User: The target is a tetratricopeptide repeat protein from Oscillatoriophycideae, possibly a single domain of it, and the binder is a nanobody.

Target sequence: MAACNNAETLAPNDLNIKDSRGLVRALTGDNKGAIEDFQAFIQGTNNREAEERRQSWINDLENNQNPFTSEELDKLKKESESN

Starting nanobody: QVKLEESGGGLVQAGGSLRLSCAASGRTSSIDSMGWFRQTPGKERELVAAIDWSTGDAHYADSVKGRFTISRDNAKSTVYLQMNSLKPEDTAVYYCAALLGGRLEFYWGPGTQVTVSS

In silico complex, binder last:
């Protein structure tokens, strides 16, 4: 086997890692990977609003549309500042 | 919170090079990835490059592949963008961005102007 390169997938916080990776995948053009990550997040969350938001992102990606417009990214920034 | 400060922008002739730096401060232990966006007036911000903070895996927009290189220094919580073979089309405000894991926290810096003259 080549290099052992998956050490960072060890945390019990797989859902949070999926969410972050999904965003990066969508931004870099890996729509299929992004959809998979956001679907995994949805399966593990009990937050209906967060679930609906990721579903909206998935729907856009399935239609080859970018859900991460400047407006959506600014909303994420504002939410981060409120935490 | 995370605070981001970009530096290294400026005026350069086409074909030239610039190196951007972005230092993160605050709760930097949770950084999942960092990257660079750019924006011209009246247009959407576009991703230029992103780097996975733990693995160093880099991703680039097609328009900059082969010309730009993203790198990081984890000890300094700093990301760099080496921009070579610059074109007038690269003129934009470049924004450093950080994504923190755990809560999908997303932060921008104030931006640094890059102007490429022909």
């Amino acid at each position: 086997m080549a290099a052992c390169n998956n050490a960072e997938t060890l945390a019990p916080n797989d859902l949070n890692i999926k969410d972050s990776r999904g965003l990066v995948r969508a931004l870099t053009g890996d729509n299929k990977g992004a959809i998979e990550d956001f679907q995994a997040f949805i399966q593990g969350t009990n937050n209906r609003e967060a679930e609906e938001r990721r579903q909206s992102w998935i729907n856009d990606l399935e239609n080859n549309q970018n859900p991460f417009t400047s407006e959506e990214l600014d909303k994420l920034k504002k939410e981060s500042e409120s935490n | 919170q995370v605070k981001l400060e970009e530096s290294g922008g400026g005026l350069v002739q086409a074909g030239g090079s610039l190196r951007l730096s972005c230092a993160a401060s605050g709760r930097t232990s949770s950084i999942d990835s960092m990257g660079w966006f750019r924006q011209t007036p009246g247009k959407e911000r576009e991703l230029v490059a992103a780097i996975d903070w733990s693995t160093g895996d880099a991703h680039y927009a097609d328009s900059v592949k082969g010309r730009f290189t993203i790198s990081r220094d984890n000890a300094k919580s700093t990301v760099y963008l080496q921009m070579n073979s610059l074109k007038p089309e690269d003129t934009a405000v470049y924004y450093c961005a950080a994504l923190l894991g755990g809560r999908l926290e997303f932060y921008w810096g104030p931006g640094t102007q890059v102007t490429v003259s022909s």

Where is the site?

Advisor: It is a mostly helical surface, where target Leu23, Val24, Leu27, Trp57 and Leu76 lie among polar residues such as Asp19, Ser20, Arg21 and Ser80. All structures and binding outcomes here are computed predictions, not measurements. Numbering runs sequentially along each chain, not by an antibody scheme.

User: Each round modifies the incumbent, the best nanobody so far. The first pairs Ser54 to Asn in CDR2 with Gly101 to Asp in CDR3. Ser54 has no stable contact, and Gly101 grazes target Ser20. Are these gain-of-affinity substitutions?

Advisor: No, predicted affinity falls, and the variant has no reliable placement. Aspartate may crowd the interface or restrict the loop, but neither substitution is tested alone.

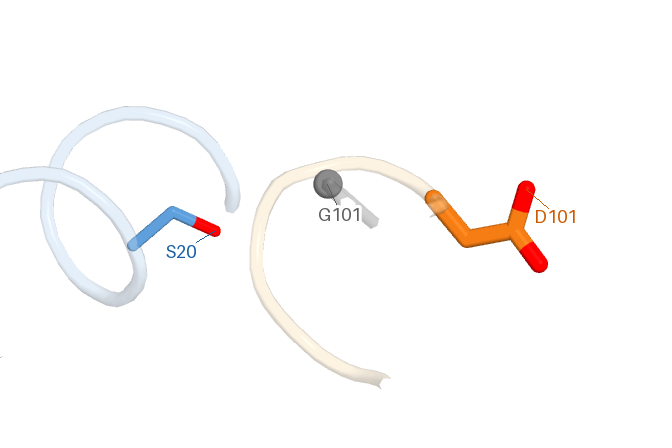
Gly101 to Asp, overlaid on the earlier pose near target Ser20, with the old side chain gray, the new one orange and target residues blue. Each close-up shows one of several predicted models, with close polar atoms joined by dashes; the text counts only contacts that most of the models share.

User: In CDR3, Gly102 hydrogen-bonds through its backbone to target Asn16. Does Gly102 to Met retain, exceed or fall short of the incumbent's binding?

Advisor: It retains it in the prediction, so the incumbent stays. Methionine only brushes Asn16, apparently finding no hydrophobic partner.

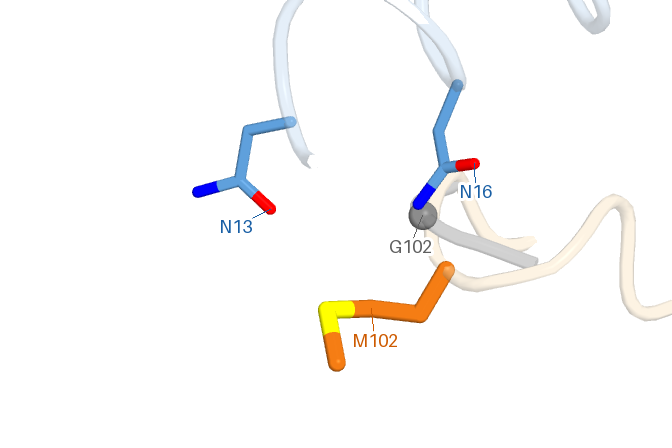
Gly102 to Met, near target Asn13 and Asn16.

User: Next come Thr55 to Arg in CDR2 and Phe106 to Gln in CDR3. Thr55 has no stable contact, while Phe106 rests against target Leu23, Leu73 and Leu76, its backbone bonded to Ser80. True or false: variant and incumbent bind about equally?

Advisor: False; the variant is predicted to bind worse and docks uncertainly. Polar glutamine probably suits those leucines less than an aromatic ring does, though the arginine could contribute.

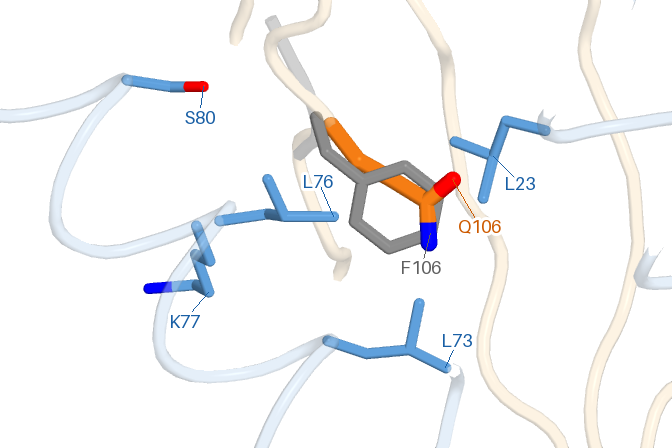
Phe106 to Gln, overlaid on the earlier pose near target Leu23, Leu73 and Leu76.

User: His59 in CDR2 lies against target Thr28. If I drop His59 to Ser from the panel, do I miss a better binder?

Advisor: No, predicted binding is about the same. Serine still meets Thr28, suggesting the ring is dispensable.

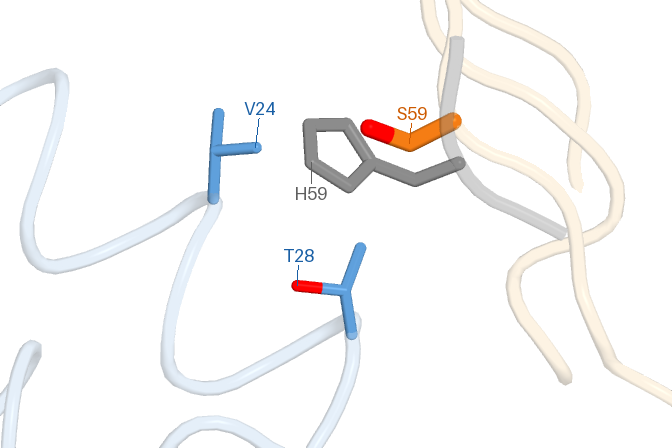
His59 to Ser, near target Val24 and Thr28.

User: Ser33 in CDR1 grazes target Val24, and Gly102 has its backbone bond to target Asn16. With Ser33 to Asp and Gly102 to Ser, does the binder hold on any differently?

Advisor: Not really, as modelled. Asp33 skims target Ser20 and Val24, Ser102 rests against Asn16, and binder Asp32 gains a hydrogen bond to Ser20. These contacts may merely replace interactions with water, and neither substitution is kept.

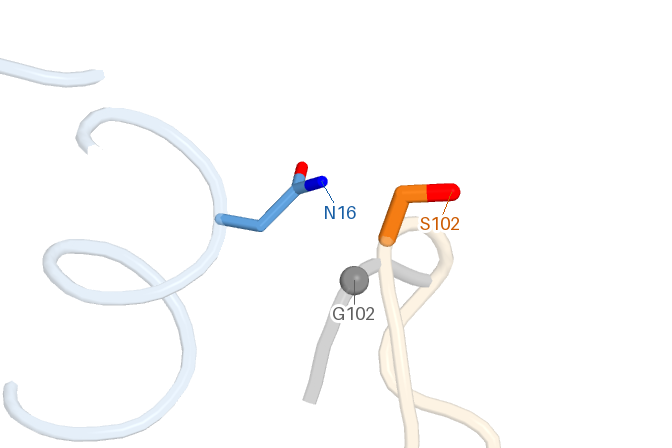
Gly102 to Ser, near target Asn16.

User: Leu104 in CDR3 nestles against target Asp19, Leu23 and Trp57. Is Leu104 to Tyr an upgrade?

Advisor: No, a predicted downgrade, with no dependable pose. The rigid, hydroxyl-tipped ring is probably too bulky for the space leucine fills.

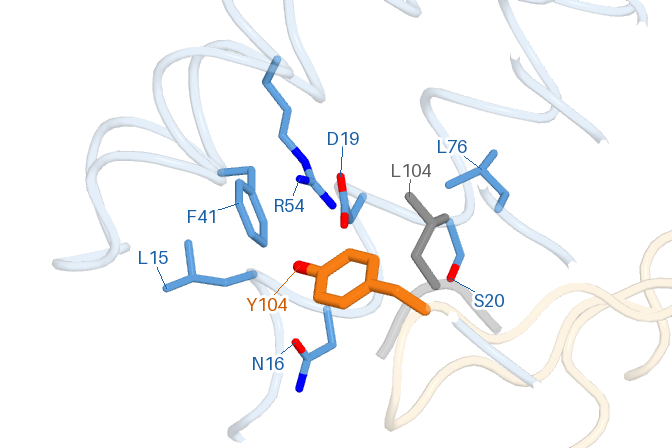
Leu104 to Tyr, overlaid on the earlier pose near target Asp19, Phe41, Arg54 and Leu76.

User: Neither Asp52 nor Asp57 in CDR2 touches the target consistently. Do Asp52 to Glu and Asp57 to Glu together give a gain of affinity?

Advisor: Yes, predicted affinity improves, making this the incumbent. Glu52 reaches target Arg21, while Glu57 has no stable partner. Binder Ala50 now meets target Val24, and the Gly102 backbone bonds to target Asp19 and Arg54. An extra methylene plausibly brings negative charge nearer the arginine, but the credit belongs to the pair.

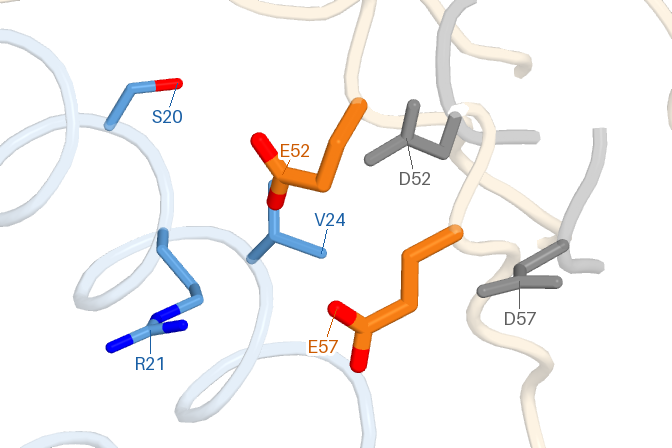
Asp52 to Glu and Asp57 to Glu, with target Ser20, Arg21 and Val24.

User: Ser33 now lightly touches target Ser20 and Val24. Does Ser33 to Thr retain, exceed or fall short of the incumbent's binding?

Advisor: It is predicted to retain it, and is not adopted. Threonine touches both just as lightly. Binder Asp32 and the Gly101 backbone gain hydrogen bonds to Ser20, while Leu104 leaves target Arg54, perhaps an even trade.

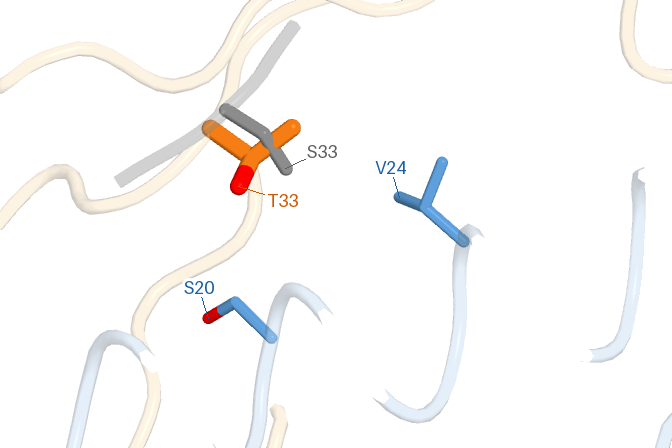
Ser33 to Thr, near target Ser20 and Val24.

User: In CDR3, Leu99 sits against target Ser20 and Leu23, and Tyr107 against target Ser80. Claim: Leu99 to Asp with Tyr107 to Val leaves binding about equal. True or false?

Advisor: False; computed binding is worse, and no convincing pose emerges. A charge beside hydrophobic Leu23 is a likely cost, although losing the tyrosine may also matter.

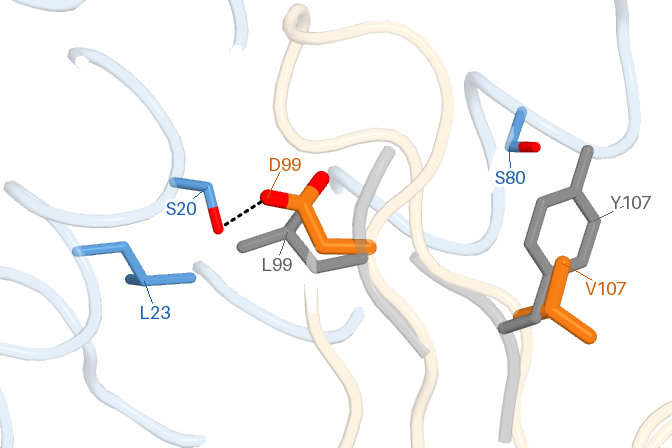
Leu99 to Asp and Tyr107 to Val, with target Ser20, Leu23 and Ser80.

User: Ala50 in CDR2 contacts target Val24, and the Gly102 backbone bonds to target Asn16, Asp19 and Arg54. Would skipping Ala50 to Ser plus Gly102 to Asn mean missing a better binder?

Advisor: No, drop it; predicted binding declines. With the placement uncertain, contacts cannot explain why. Serine may suit the valine poorly, or asparagine may disturb the loop's backbone bonds.

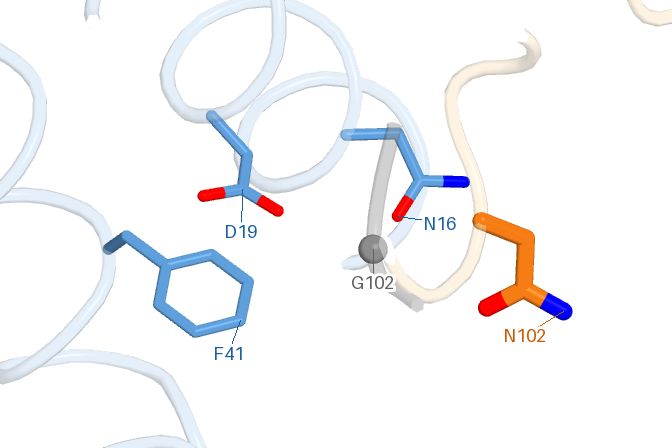
Gly102 to Asn, overlaid on the earlier pose near target Asn16, Asp19 and Phe41.

User: Leu104 currently touches target Asp19, Leu23, Arg54 and Trp57. If we swap in Leu104 to Met, does the hold change?

Advisor: Yes, it is predicted to hold on better and becomes the incumbent. Methionine trades Arg54 for target Leu76 and keeps the other contacts. Its flexible, unbranched chain may fit this hydrophobic patch in a way tyrosine cannot.

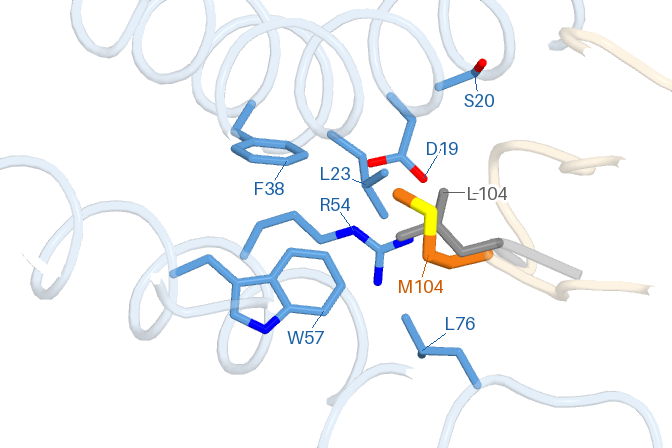
Leu104 to Met, among target Asp19, Leu23, Trp57 and Leu76.

User: Asp32 in CDR1 rests against target Asn16, and Met104 against target Asp19, Leu23, Trp57 and Leu76. Is Asp32 to Leu with Met104 to Leu an upgrade?

Advisor: No, a modelled downgrade. Leu32 contacts target Asn16, Ile17 and Ser20, but Leu104 misses Leu23 and Leu76, and Gly102 loses its bonds to target Asp19 and Arg54. Undoing the previous gain could explain the decline, so the effect of Leu32 is unclear.

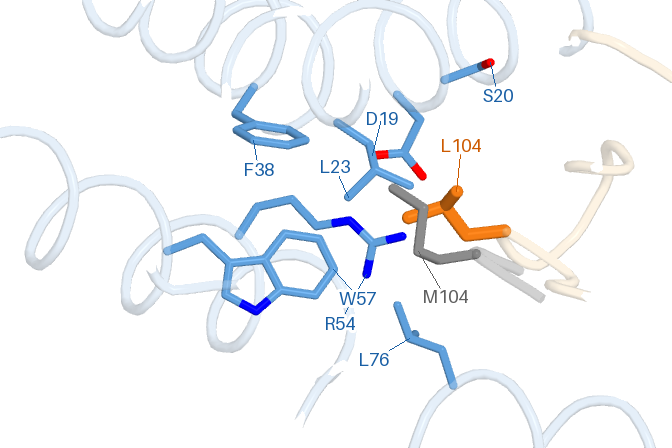
Met104 to Leu, among target Asp19, Leu23, Trp57 and Leu76.

User: Glu52 contacts target Arg21, and Leu99 contacts target Ser20 and Leu23. Is Glu52 to Ile with Leu99 to Tyr a gain-of-affinity pair?

Advisor: No, predicted affinity is essentially unchanged. Both keep those contacts, with Ile52 adding target Val24 and Tyr99 a hydrogen bond to target Asp19. Met104 shifts from Asp19 toward target Arg53 and Arg54, binder Leu47 loses Val24, and Gly102 loses its Arg54 bond. Gains and losses may cancel.

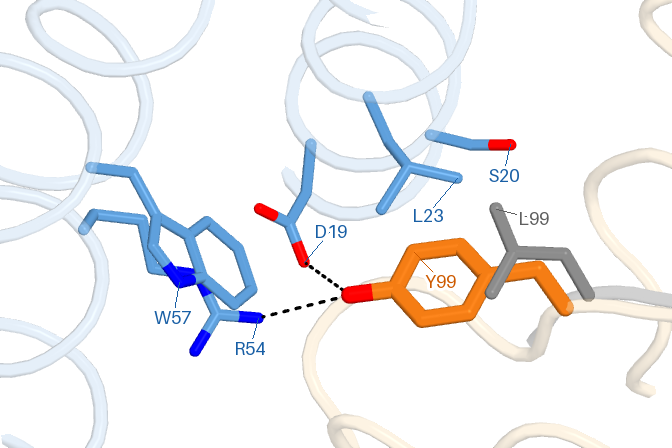
Leu99 to Tyr, near target Asp19, Ser20 and Leu23.

User: Arg103 in CDR3 only skims target Arg54. Does Arg103 to Gln retain, exceed or fall short of the incumbent's binding?

Advisor: It retains it, as computed. Glutamine skims Arg54 too, so any repulsion between the arginines seems unimportant. The incumbent stands.

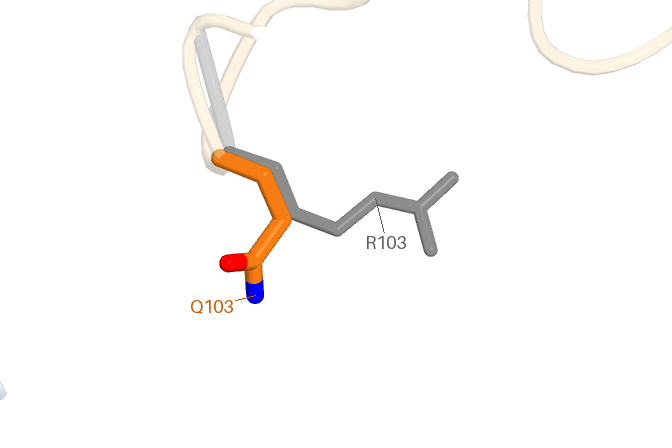
Arg103 to Gln, with no target residue close enough to draw.

User: Gly101 lightly touches target Asn16, Asp19 and Ser20. True or false: the Gly101 to Ile variant and the incumbent bind about equally?

Advisor: False; predicted binding is far worse. Isoleucine settles against Asn16, but hydrogen bonds vanish from binder Ser33 to target Ser20 and from Gly102 to target Asp19 and Arg54. The branched side chain probably displaces this loop.

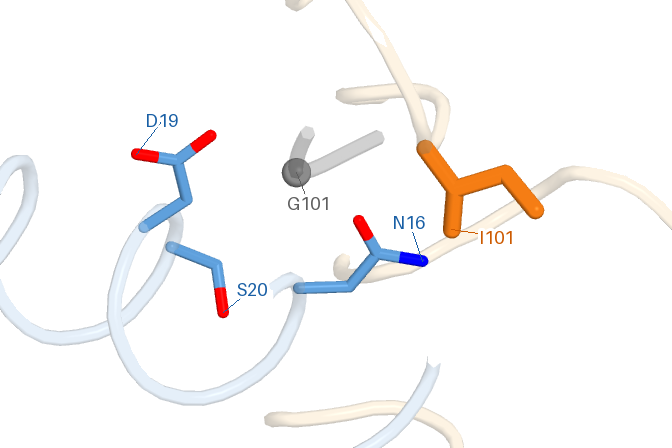
Gly101 to Ile, near target Asn16, Asp19 and Ser20.

User: Leu99 lies against target Ser20 and Leu23, and Gly101 has those same light contacts. I'm tempted to drop Leu99 to Thr with Gly101 to Ser. Would I miss a better binder?

Advisor: No, predicted binding declines steeply. Thr99 hardly reaches leucine's partners, Ser101 meets target Asn16, and binder Glu105 picks up target Lys78. The same hydrogen bonds disappear as with Ile101, suggesting a similar disturbance, perhaps compounded by thinner packing at 99.

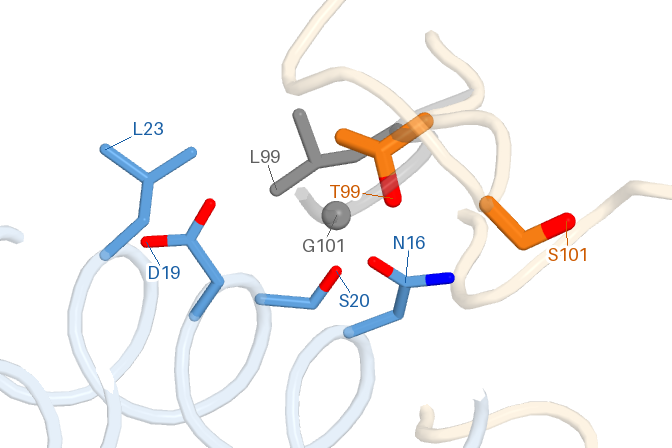
Leu99 to Thr and Gly101 to Ser, near target Asn16, Asp19, Ser20 and Leu23.

User: Met104 touches target Asp19, Leu23, Trp57 and Leu76, while its CDR3 neighbor Glu105 has no stable contact. With Met104 to Leu and Glu105 to Gly, does the binder hold on differently?

Advisor: Yes, it holds on better in the prediction and becomes the incumbent. Leu104 keeps those partners, the Gly105 backbone and Arg103 hydrogen-bond to target Ser80, and Glu57 forms a salt bridge with target Arg25. Binder Asp32, Ser33 and Phe37 lose their interactions with target Asn16, Ser20 and Leu27, respectively.

Only Gly105 distinguishes this design from the round seven incumbent, so it earns the credit over that design. Glycine's flexibility may let the backbone approach Ser80.

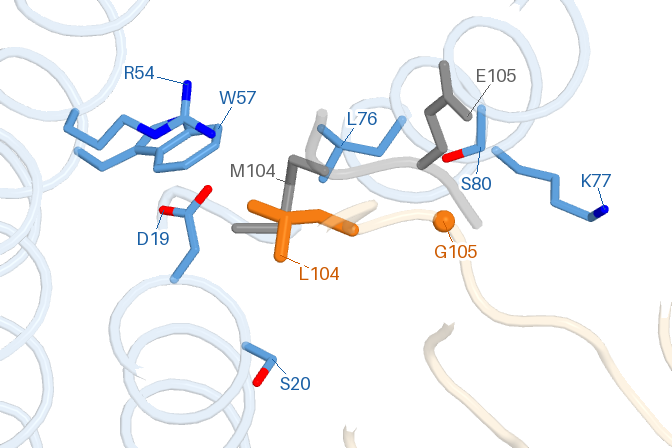
Met104 to Leu and Glu105 to Gly, near target Asp19, Trp57, Leu76 and Ser80.

User: Ser33 now grazes target Val24, and Gly101 grazes target Asn16. Is Ser33 to Thr with Gly101 to Ile an upgrade?

Advisor: Yes, a predicted upgrade, and both are kept. Ile101 rests against Asn16, Thr33 brushes target Ser20 and Val24, and binder Asp32 gains a hydrogen bond to Ser20. Alone in earlier incumbents, Thr33 is neutral and Ile101 very harmful. Gly105 may let the loop accommodate isoleucine, but Leu104 or Thr33 could also make the difference.

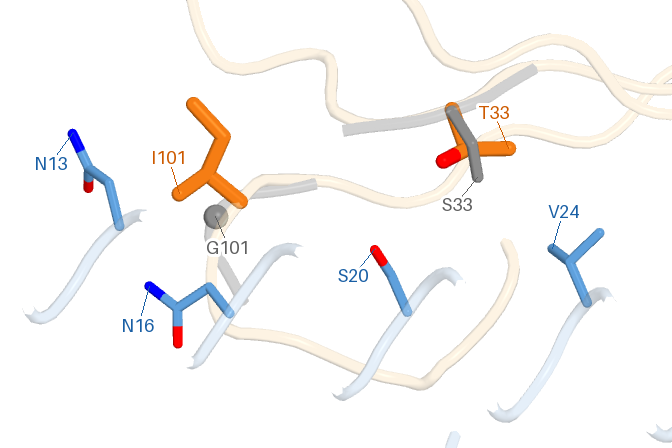
Gly101 to Ile and Ser33 to Thr, near target Asn13, Asn16, Ser20 and Val24.

User: Which design is best overall?

Advisor: That one, with a confidently modelled interface and far better predicted binding than the start. It carries Ser33 to Thr, Asp52 to Glu, Asp57 to Glu, Gly101 to Ile and Glu105 to Gly.

Its sequence: QVKLEESGGGLVQAGGSLRLSCAASGRTSSIDTMGWFRQTPGKERELVAAIEWSTGEAHYADSVKGRFTISRDNAKSTVYLQMNSLKPEDTAVYYCAALLIGRLGFYWGPGTQVTVSS

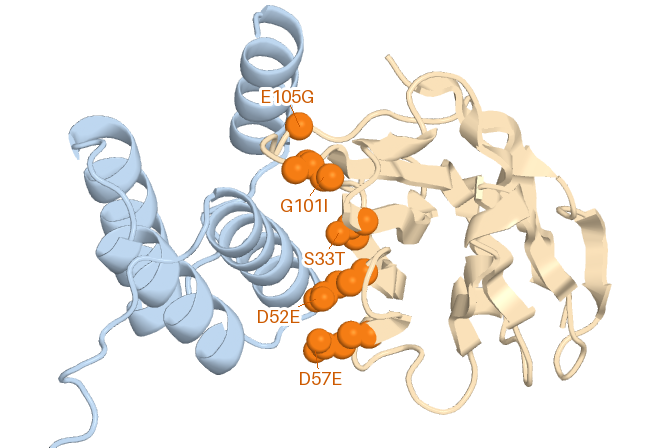
The final complex, with the target pale blue, the binder pale orange and side chains that differ from the start as orange spheres.

User: What does this target want from a binder?

Advisor: The predictions favor a hydrophobic CDR3 core, with Leu99, Leu104 and Phe106 gathered around target Leu23 and extending to Leu27, Trp57 and Leu76. Binder position 104 suits leucine or methionine. Alongside, framework Leu47 and CDR2 Ala50 cover target Val24.

Around that core, they favor glutamates at binder 52 and 57 facing target Arg21 and Arg25, glycine at 105 for a backbone bond to target Ser80, and Asp32 bonded to target Ser20.

They disfavor tyrosine at 104 and, on evidence from paired substitutions only, small polar or charged residues at 99 and glutamine at 106. Position 101 depends on context: glycine is preferred alongside Met104 and Glu105, while isoleucine is favored in combination with Thr33, Leu104 and Gly105.